# Mutating a minibinder against Bcl-2-related protein A1

The target is Bcl-2-related protein A1: MTDCEFMYIHSLAENYLQYVLQVPAFESAPSKTSRVLQRVAFSVQKEVEKNLKPYLDDFHVESIDTARIIFNQVMEKEFEDGIINWGRIVTIFAFGGVLLKKLPQEQIGLDVDTYKQVSSFVAEFIMNNTGEWIQQNGGWEDGFTKKFEPKSGWLTFLQMTGKIWEMLFLLKQHY

The starting binder is: MEKFIQHFSLFDLIADEYDYFEEKGEFDIEEVFERISDKLLRKGYYELYEDLREYYEEYLESQ

Structure prediction before any mutation:
Amino acid sequence: MTDCEFMYIHSLAENYLQYVLQVPAFESAPSKTSRVLQRVAFSVQKEVEKNLKPYLDDFHVESIDTARIIFNQVMEKEFEDGIINWGRIVTIFAFGGVLLKKLPQEQIGLDVDTYKQVSSFVAEFIMNNTGEWIQQNGGWEDGFTKKFEPKSGWLTFLQMTGKIWEMLFLLKQHY
Amino acid sequence: MEKFIQHFSLFDLIADEYDYFEEKGEFDIEEVFERISDKLLRKGYYELYEDLREYYEEYLESQ
Repeated sequence: MTDCEFMYIHSLAENYLQYVLQVPAFESAPSKTSRVLQRVAFSVQKEVEKNLKPYLDDFHVESIDTARIIFNQVMEKEFEDGIINWGRIVTIFAFGGVLLKKLPQEQIGLDVDTYKQVSSFVAEFIMNNTGEWIQQNGGWEDGFTKKFEPKSGWLTFLQMTGKIWEMLFLLKQHY
Repeated sequence: MEKFIQHFSLFDLIADEYDYFEEKGEFDIEEVFERISDKLLRKGYYELYEDLREYYEEYLESQ
């Protein structure tokens, strides 16, 4: 049971991180769950990269071990309040993608192990901290995919709250 | 690291608000500001709270 659940989550993480690395050449037809995940998590990833750029520019993600340490530090802190929902699970994938893009890209282009190792620690966190919740909330096919169908308001909501970030950034530029 | 985590938490707090918006059936940016501000205070993220309140006050004046 646990290995099957982990392998499924690991497969989702691999598919997402492949999408992140191959956005300009993206033409595959992944599963419906993977397509929905790509859409909603990449939208968050882009917002994180845009709005937190000053902090991300100070990150020195020189190795997979450093990425794992940073990933775990951030995610463990974010889940300390015990709140779990699909939107939070989406941010886990998004931050994994953010850290992947911070790694030296020449290594990524030559080393399949790099994104698979990132996929592994992303999937481990999701399984260990949210796996039971996922199972109790419909799983990926009935819970996640239906939550974020194309008709959902997620992207509209994210775009609207993005104005909070834009004006917060502009306000700090002026005072 | 601490300031990054505090700012990253806004994405999770916003994600938490999506469930409320989805159930309510409408989006109200002012209610989102108030609810996120309260959550920042509960987490002890006071500097970020003050920044968000300053922005919110200027937003209201521009309406």

Every structure and outcome here comes from computation, not from measurement at the bench.

## p.Phe8His + p.Ala15Gly

We begin in the binder's first helix. Phe8 sits among target Val48, Leu52, Val74, Met75, Glu78 and Phe95, while Ala15 touches target Gly87. With histidine and glycine there, predicted affinity decreases sharply. His8 hydrogen-bonds to target Glu78 but loses Val74 and Met75, and Gly15 has no lasting contact. Both mutations probably sacrifice hydrophobic packing.

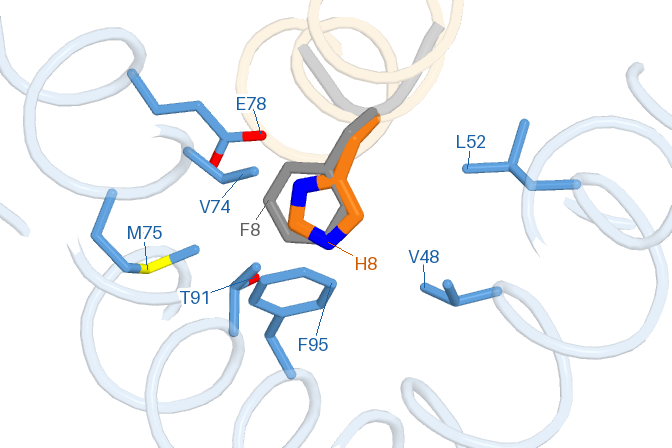
Binder p.Phe8His, old side chain gray and new orange, with target residues including Val48, Glu78 and Phe95 in blue. Throughout, dashed lines are the polar contacts of just the one model drawn; the discussion ignores those that don't recur across predictions.

## p.Leu10Asn + p.Phe11Leu

Binder Leu10 and Phe11 both touch target Trp165, and Phe11 also reaches target Glu47, Val48 and Leu52. This variant is predicted to bind far worse. Asn10 meets target Leu168, and Leu11 lies against target Thr91 and Trp165. Lost nonpolar surface may matter, as may two hydrogen bonds that vanish nearby.

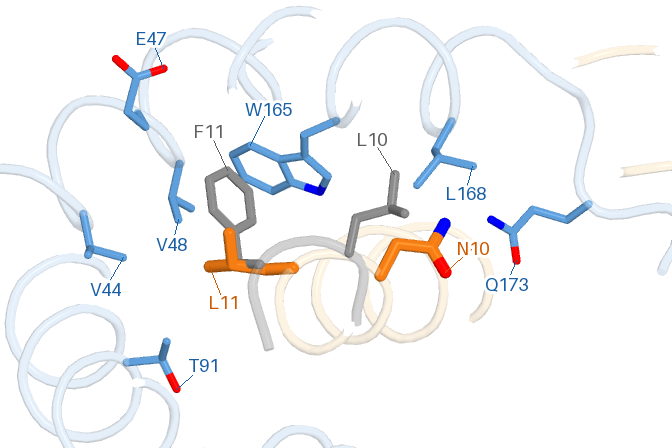
Binder p.Leu10Asn + p.Phe11Leu with target Val48, Thr91, Trp165 and Leu168.

## p.Ser9Arg + p.Glu54Phe

Binder Ser9 hydrogen-bonds to target Glu78, and Glu54, in the third helix, grazes target Leu171. The calculation strongly disfavors the pair. Yet Arg9 bonds to target Glu80 and the Lys77 backbone, and Phe54 rests against Leu171. Apart from the lost serine bond, the contacts offer little explanation.

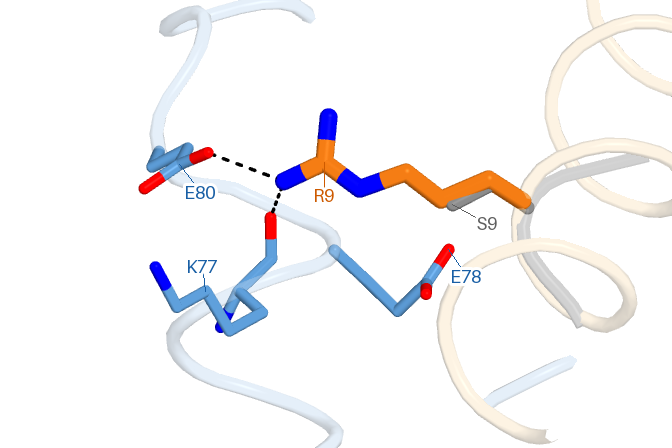
Binder p.Ser9Arg with target Lys77, Glu78 and Glu80.

## p.Asp16Phe + p.Glu58Asp

Binder Asp16 makes a hydrogen bond to target Asn85 and a salt bridge to Arg88, while binder Glu58 has no regular partner. The modelled interaction gets much weaker. Phe16 touches target Ile83, Asn85 and Arg88, but a ring cannot replace the salt bridge, which is the likely cost.

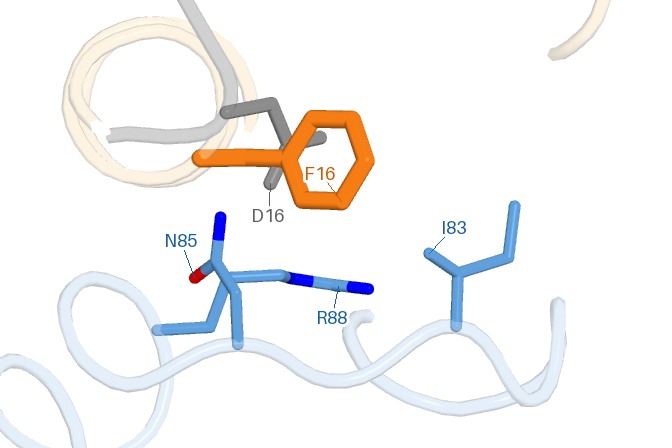
Binder p.Asp16Phe with target Ile83, Asn85 and Arg88.

## p.Ile14Val + p.Tyr18Leu

We are still on the starting design, whose Ile14 touches target Phe157 and Thr161. Its Tyr18 contacts target Lys147 and Phe157 and hydrogen-bonds to the backbone of Gly153 and Trp154. Predicted affinity increases, making this the best design so far. Both smaller residues now touch target Phe157 and Met160, and may fit this hydrophobic patch better despite the lost hydrogen bonds.

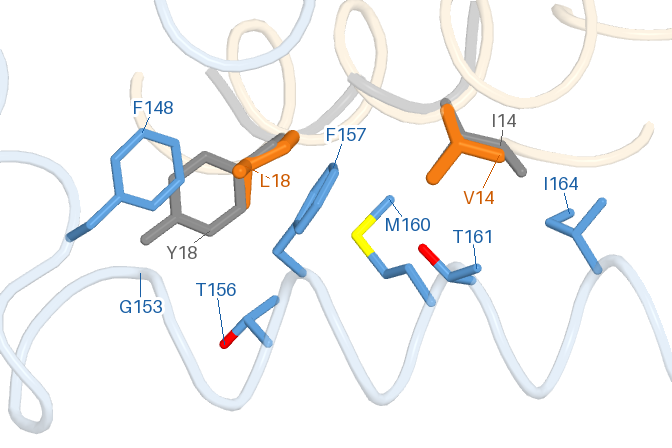
Binder p.Ile14Val + p.Tyr18Leu with target Thr156, Phe157, Met160 and Ile164.

## p.Phe8Leu + p.Lys43Arg

Binder Phe8 fills the target pocket around Val48 and Phe95, and Lys43, in the binder's second helix, just brushes target Asp81. The variant is strongly disfavored by the calculation. Arg43 gains a salt bridge to Asp81, but Leu8 keeps only target Glu78 and Thr91. In this design, an underfilled pocket is a plausible cause.

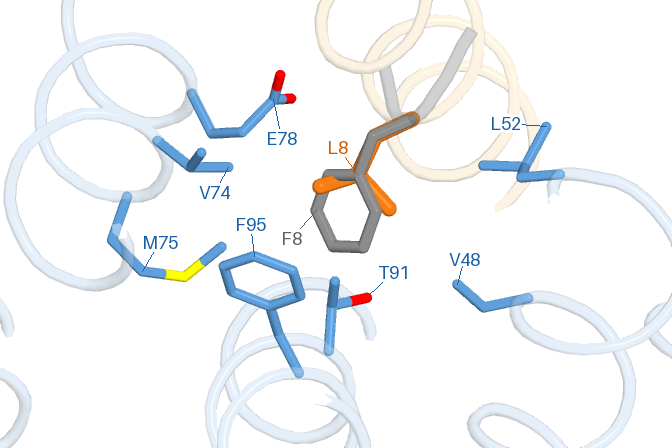
Binder p.Phe8Leu with target Val48, Leu52, Met75 and Phe95.

## p.Phe11Leu + p.Leu13Phe + p.Ala15Phe + p.Lys43Arg

Binder Phe11 now touches target Val44, Glu47, Val48, Thr161 and Trp165, and Ala15 meets target Gly87 and Arg88. Binder Leu13 and Lys43 make little or no contact. The modelled interaction gets stronger, and we keep all four mutations.

The binder shifts position. Leu11 touches target Thr91, Phe15 spans target Val44, Gly87 and Thr91, and Arg43 pairs with target Glu78 and Asp81. Two of these mutations appeared in disfavored variants, so context seems to matter: perhaps the ring gained at 15 offsets the ring lost at 11.

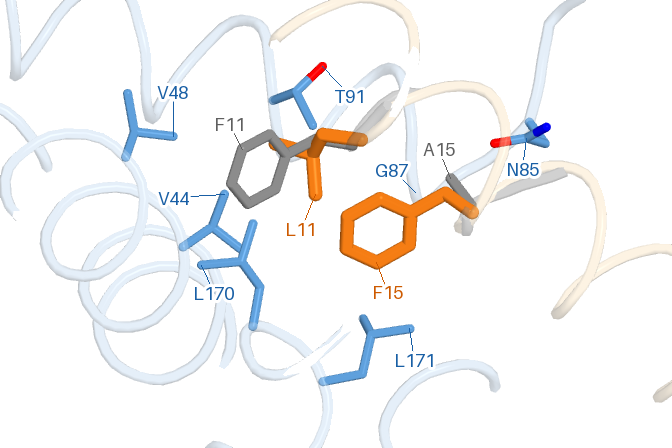
Binder p.Phe11Leu + p.Ala15Phe with target Val44, Val48, Gly87 and Thr91.

## p.Val14Ala + p.Arg43Lys

Binder Val14 now only skims target Leu168, while Arg43 holds its two acidic partners. Predicted affinity hardly moves, so neither mutation is kept. Ala14 makes only faint contact, and Lys43 finds target Glu80 and the Lys77 backbone. One charge pairing apparently substitutes for another.

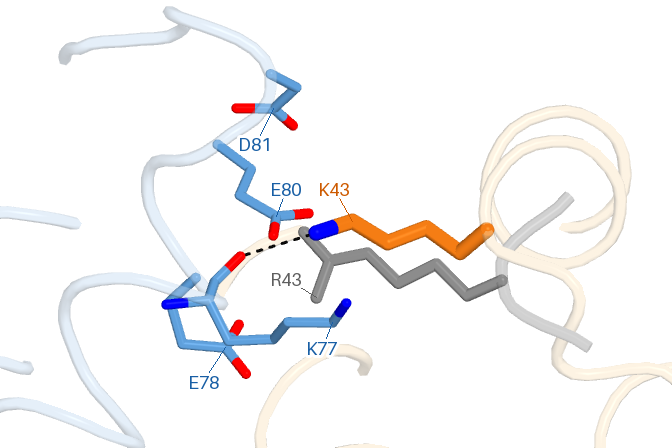
Binder p.Arg43Lys with target Lys77, Glu78, Glu80 and Asp81.

## p.Ile5Thr + p.Glu22Asp + p.Leu52Val + p.Tyr55Leu

Binder Ile5 touches target Val74 and Lys77, Glu22 pairs with target Lys147, and the binder's own Leu52 and Tyr55 graze target Met167. This variant is predicted to bind about equally well and is set aside. Thr5 loses Val74, Asp22 keeps the salt bridge, and Val52 and Leu55 add contacts around target Leu168. Gains and losses may cancel.

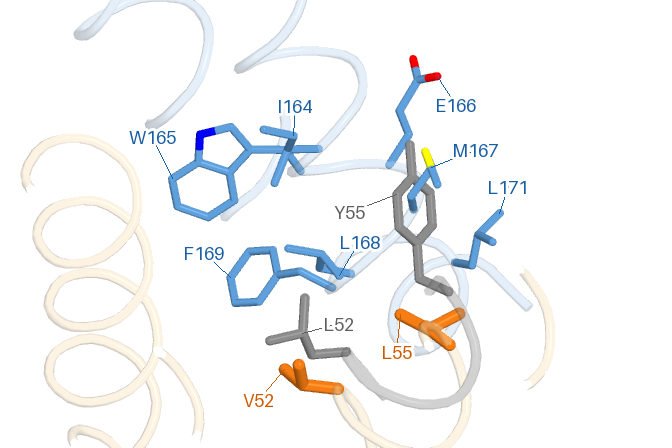
Binder p.Leu52Val + p.Tyr55Leu with target Met167, Leu168, Phe169 and Leu171.

## p.Leu52Phe + p.Glu58Asp

In the binder's third helix, Leu52 scarcely reaches target Met167, and Glu58 has no partner. The calculation is indifferent, and the best design so far stands. Phe52 meets target Leu168 without evident benefit. Since Asp58 is tolerated here, the earlier loss with p.Asp16Phe + p.Glu58Asp probably came from position 16.

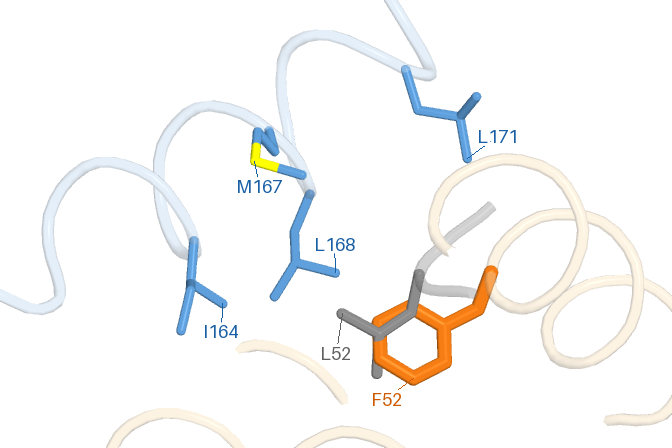
Binder p.Leu52Phe with target Ile164, Met167, Leu168 and Leu171.

## p.Leu48Glu + p.Glu58Lys

Neither Leu48 nor Glu58, in that same binder helix, consistently touches the target. Predicted affinity decreases steeply. Glu48 gains a salt bridge to target Lys172, while binder Arg43 loses its bonds to target Glu78. The new charges might disturb the binder's own packing, but the contacts leave the cause open.

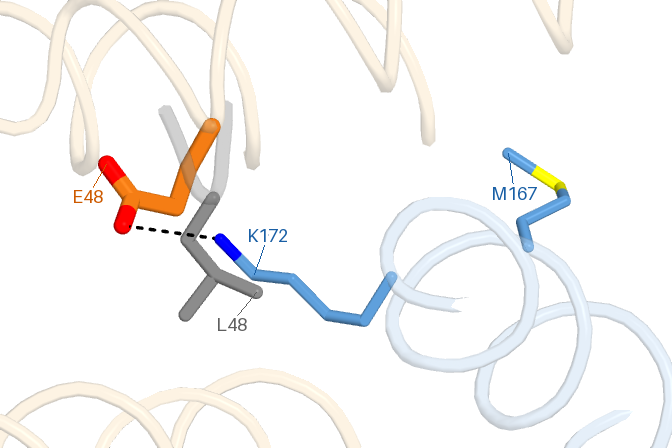
Binder p.Leu48Glu with target Met167 and Lys172.

## p.Phe15Ser + p.Asp16Met

Back in the first helix, binder Phe15 covers target Val44, Gly87 and Thr91, and Asp16 bonds to target Asn85 and Arg88. Replacing both makes the modelled interaction far weaker. Ser15 retains only Gly87, and Met16 touches target Ile83 and Arg88 without the polar bonds. Lost bulk and lost charge could each contribute.

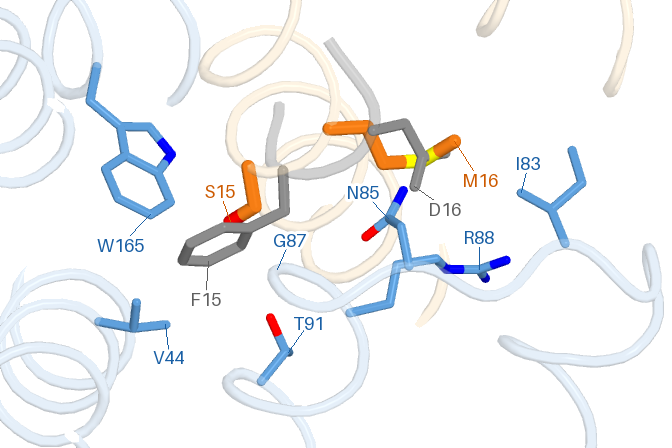
Binder p.Phe15Ser + p.Asp16Met with target Val44, Asn85, Gly87 and Arg88.

## p.Asp12Tyr + p.Phe13Gln + p.Tyr55Glu + p.Tyr59Asn

Binder Asp12 hydrogen-bonds to target Thr91, touches Arg88 and lies near the similarly charged Glu78. Binder Phe13, Tyr55 and Tyr59 make marginal contact at most. The result is predicted to bind much worse. Tyr12 lies against target Glu78 and Arg88 but loses Thr91, and the other three have no stable contact. Tyrosine may fit poorly, or removing three aromatic rings may unsettle the binder.

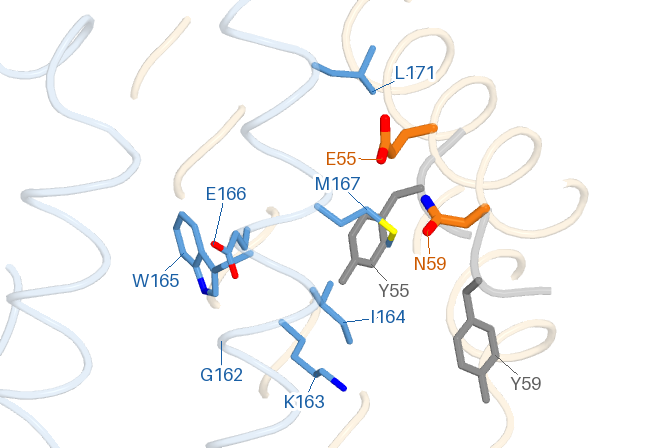
Binder p.Tyr55Glu + p.Tyr59Asn with target Ile164, Glu166, Met167 and Leu171.

## p.Phe8Gln + p.Phe15Tyr

Binder Phe8 contacts target Val48, Met75, Glu78, Thr91 and Phe95, and Phe15 sits over target Gly87. The calculation heavily disfavors this variant. It cannot place the binder reliably, so we have no new contacts to read. Adding polar groups to two largely nonpolar sites is a possible explanation.

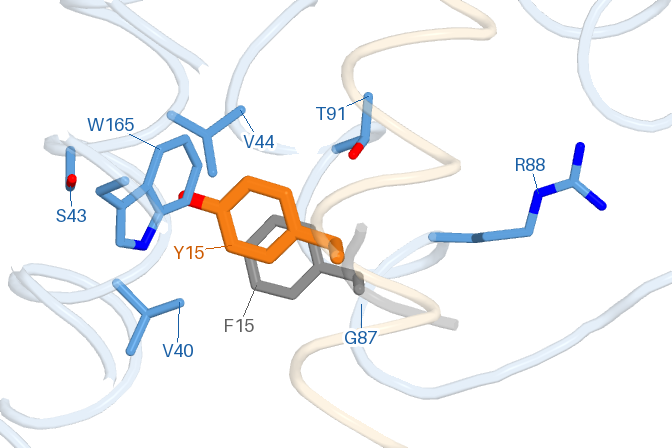
Binder p.Phe15Tyr with target Val44, Gly87, Arg88 and Thr91.

## p.Asp12Leu + p.Leu18Lys

Binder Asp12 still bonds to target Thr91 beside Glu78, while binder Leu18 no longer has a steady partner. This pair is predicted to bind better and is carried forward. Leu12 nestles against target Glu78, Arg88 and Thr91. Lys18 runs along target Ser152, Trp154 and Phe157 and hydrogen-bonds to the Lys147 backbone. Relief of charge repulsion, the lysine's reach, or both may explain the gain.

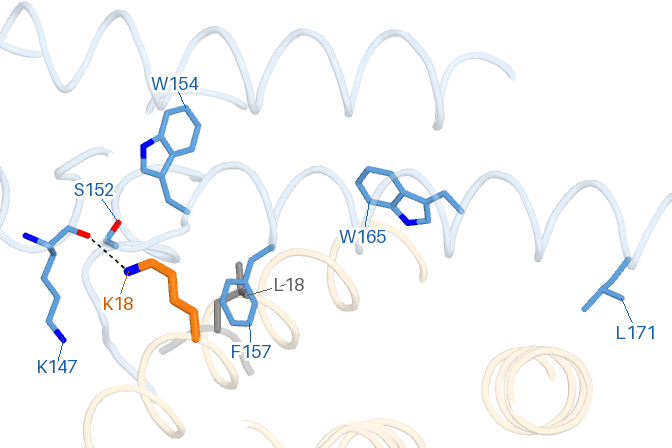
Binder p.Leu18Lys with target Lys147, Ser152, Trp154 and Phe157.

## p.Leu11Thr + p.Asp19Asn

Binder Leu11 touches target Thr91, Thr161 and Trp165, and Asp19 forms a salt bridge with target Lys147. Predicted affinity decreases. Thr11 keeps only Trp165, and Asn19 exchanges the salt bridge for a hydrogen bond. Either loss could be responsible.

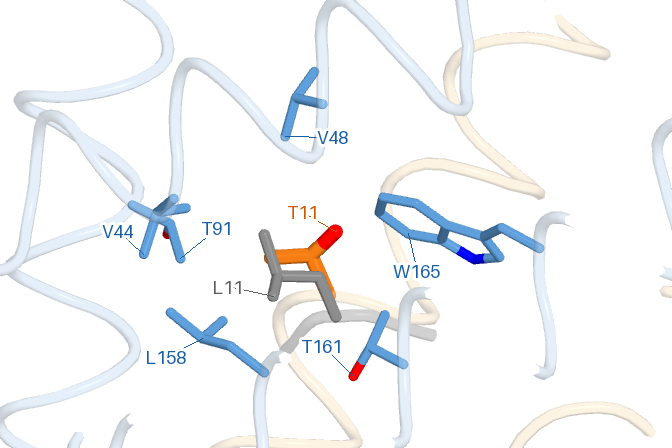
Binder p.Leu11Thr with target Thr91, Thr161 and Trp165.

## p.Phe8Leu + p.Glu58Phe

Binder Phe8 occupies its usual pocket, and Glu58 lightly brushes target Leu171 and Tyr175. The modelled interaction is essentially unchanged, and the pair is not kept. Phe58 has no lasting contact, and Leu8 again holds only target Glu78 and Thr91. That loss accompanied a large drop earlier, so the mutations kept since may have reduced dependence on this ring, although the partner mutation also differs.

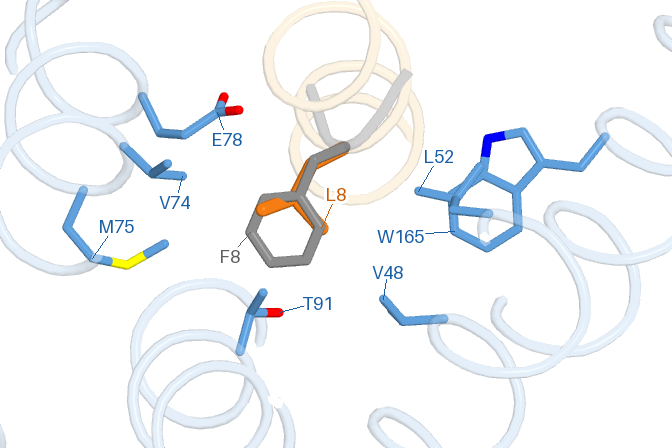
Binder p.Phe8Leu with target Val48, Met75, Glu78 and Thr91.

## What this target wants from a binder

The best design overall carries p.Phe11Leu + p.Asp12Leu + p.Leu13Phe + p.Ile14Val + p.Ala15Phe + p.Tyr18Lys + p.Lys43Arg. It is predicted to bind far better than the start, with a confidently modelled interface.

Its sequence is: MEKFIQHFSLLLFVFDEKDYFEEKGEFDIEEVFERISDKLLRRGYYELYEDLREYYEEYLESQ

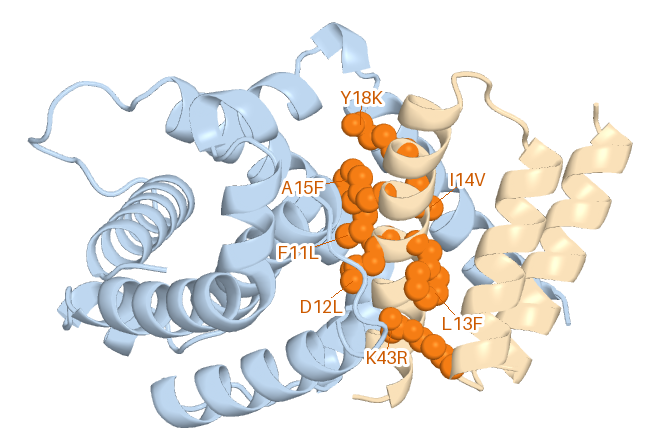
The final complex, with the target pale blue, the binder pale orange and side chains that differ from the start as orange spheres.

The predictions favor an interface carried by the hydrophobic face of the binder's first helix. Phe4, never varied, and Phe8 sit among target Val48, Leu52 and Phe95. Leucines at 11 and 12 and phenylalanine at 15 gather around target Thr91, while valine at 14 and lysine at 18 meet target Phe157.

Around that face, the predictions favor complementary charges: aspartate at 16 for target Arg88, acids at 19 and 22 for target Lys147, and arginine or lysine at 43 for the target's acidic stretch from Glu78 to Asp81.

They disfavor variants that put polar residues at 8, 10, 11 or 15, remove the charge at 16 or 19, or introduce arginine at 9 or glutamate at 48. Extra hydrophobic contact from the third helix brings no clear predicted gain. Because every variant combines mutations, these preferences are inferences about combinations, and they can shift with the surrounding design.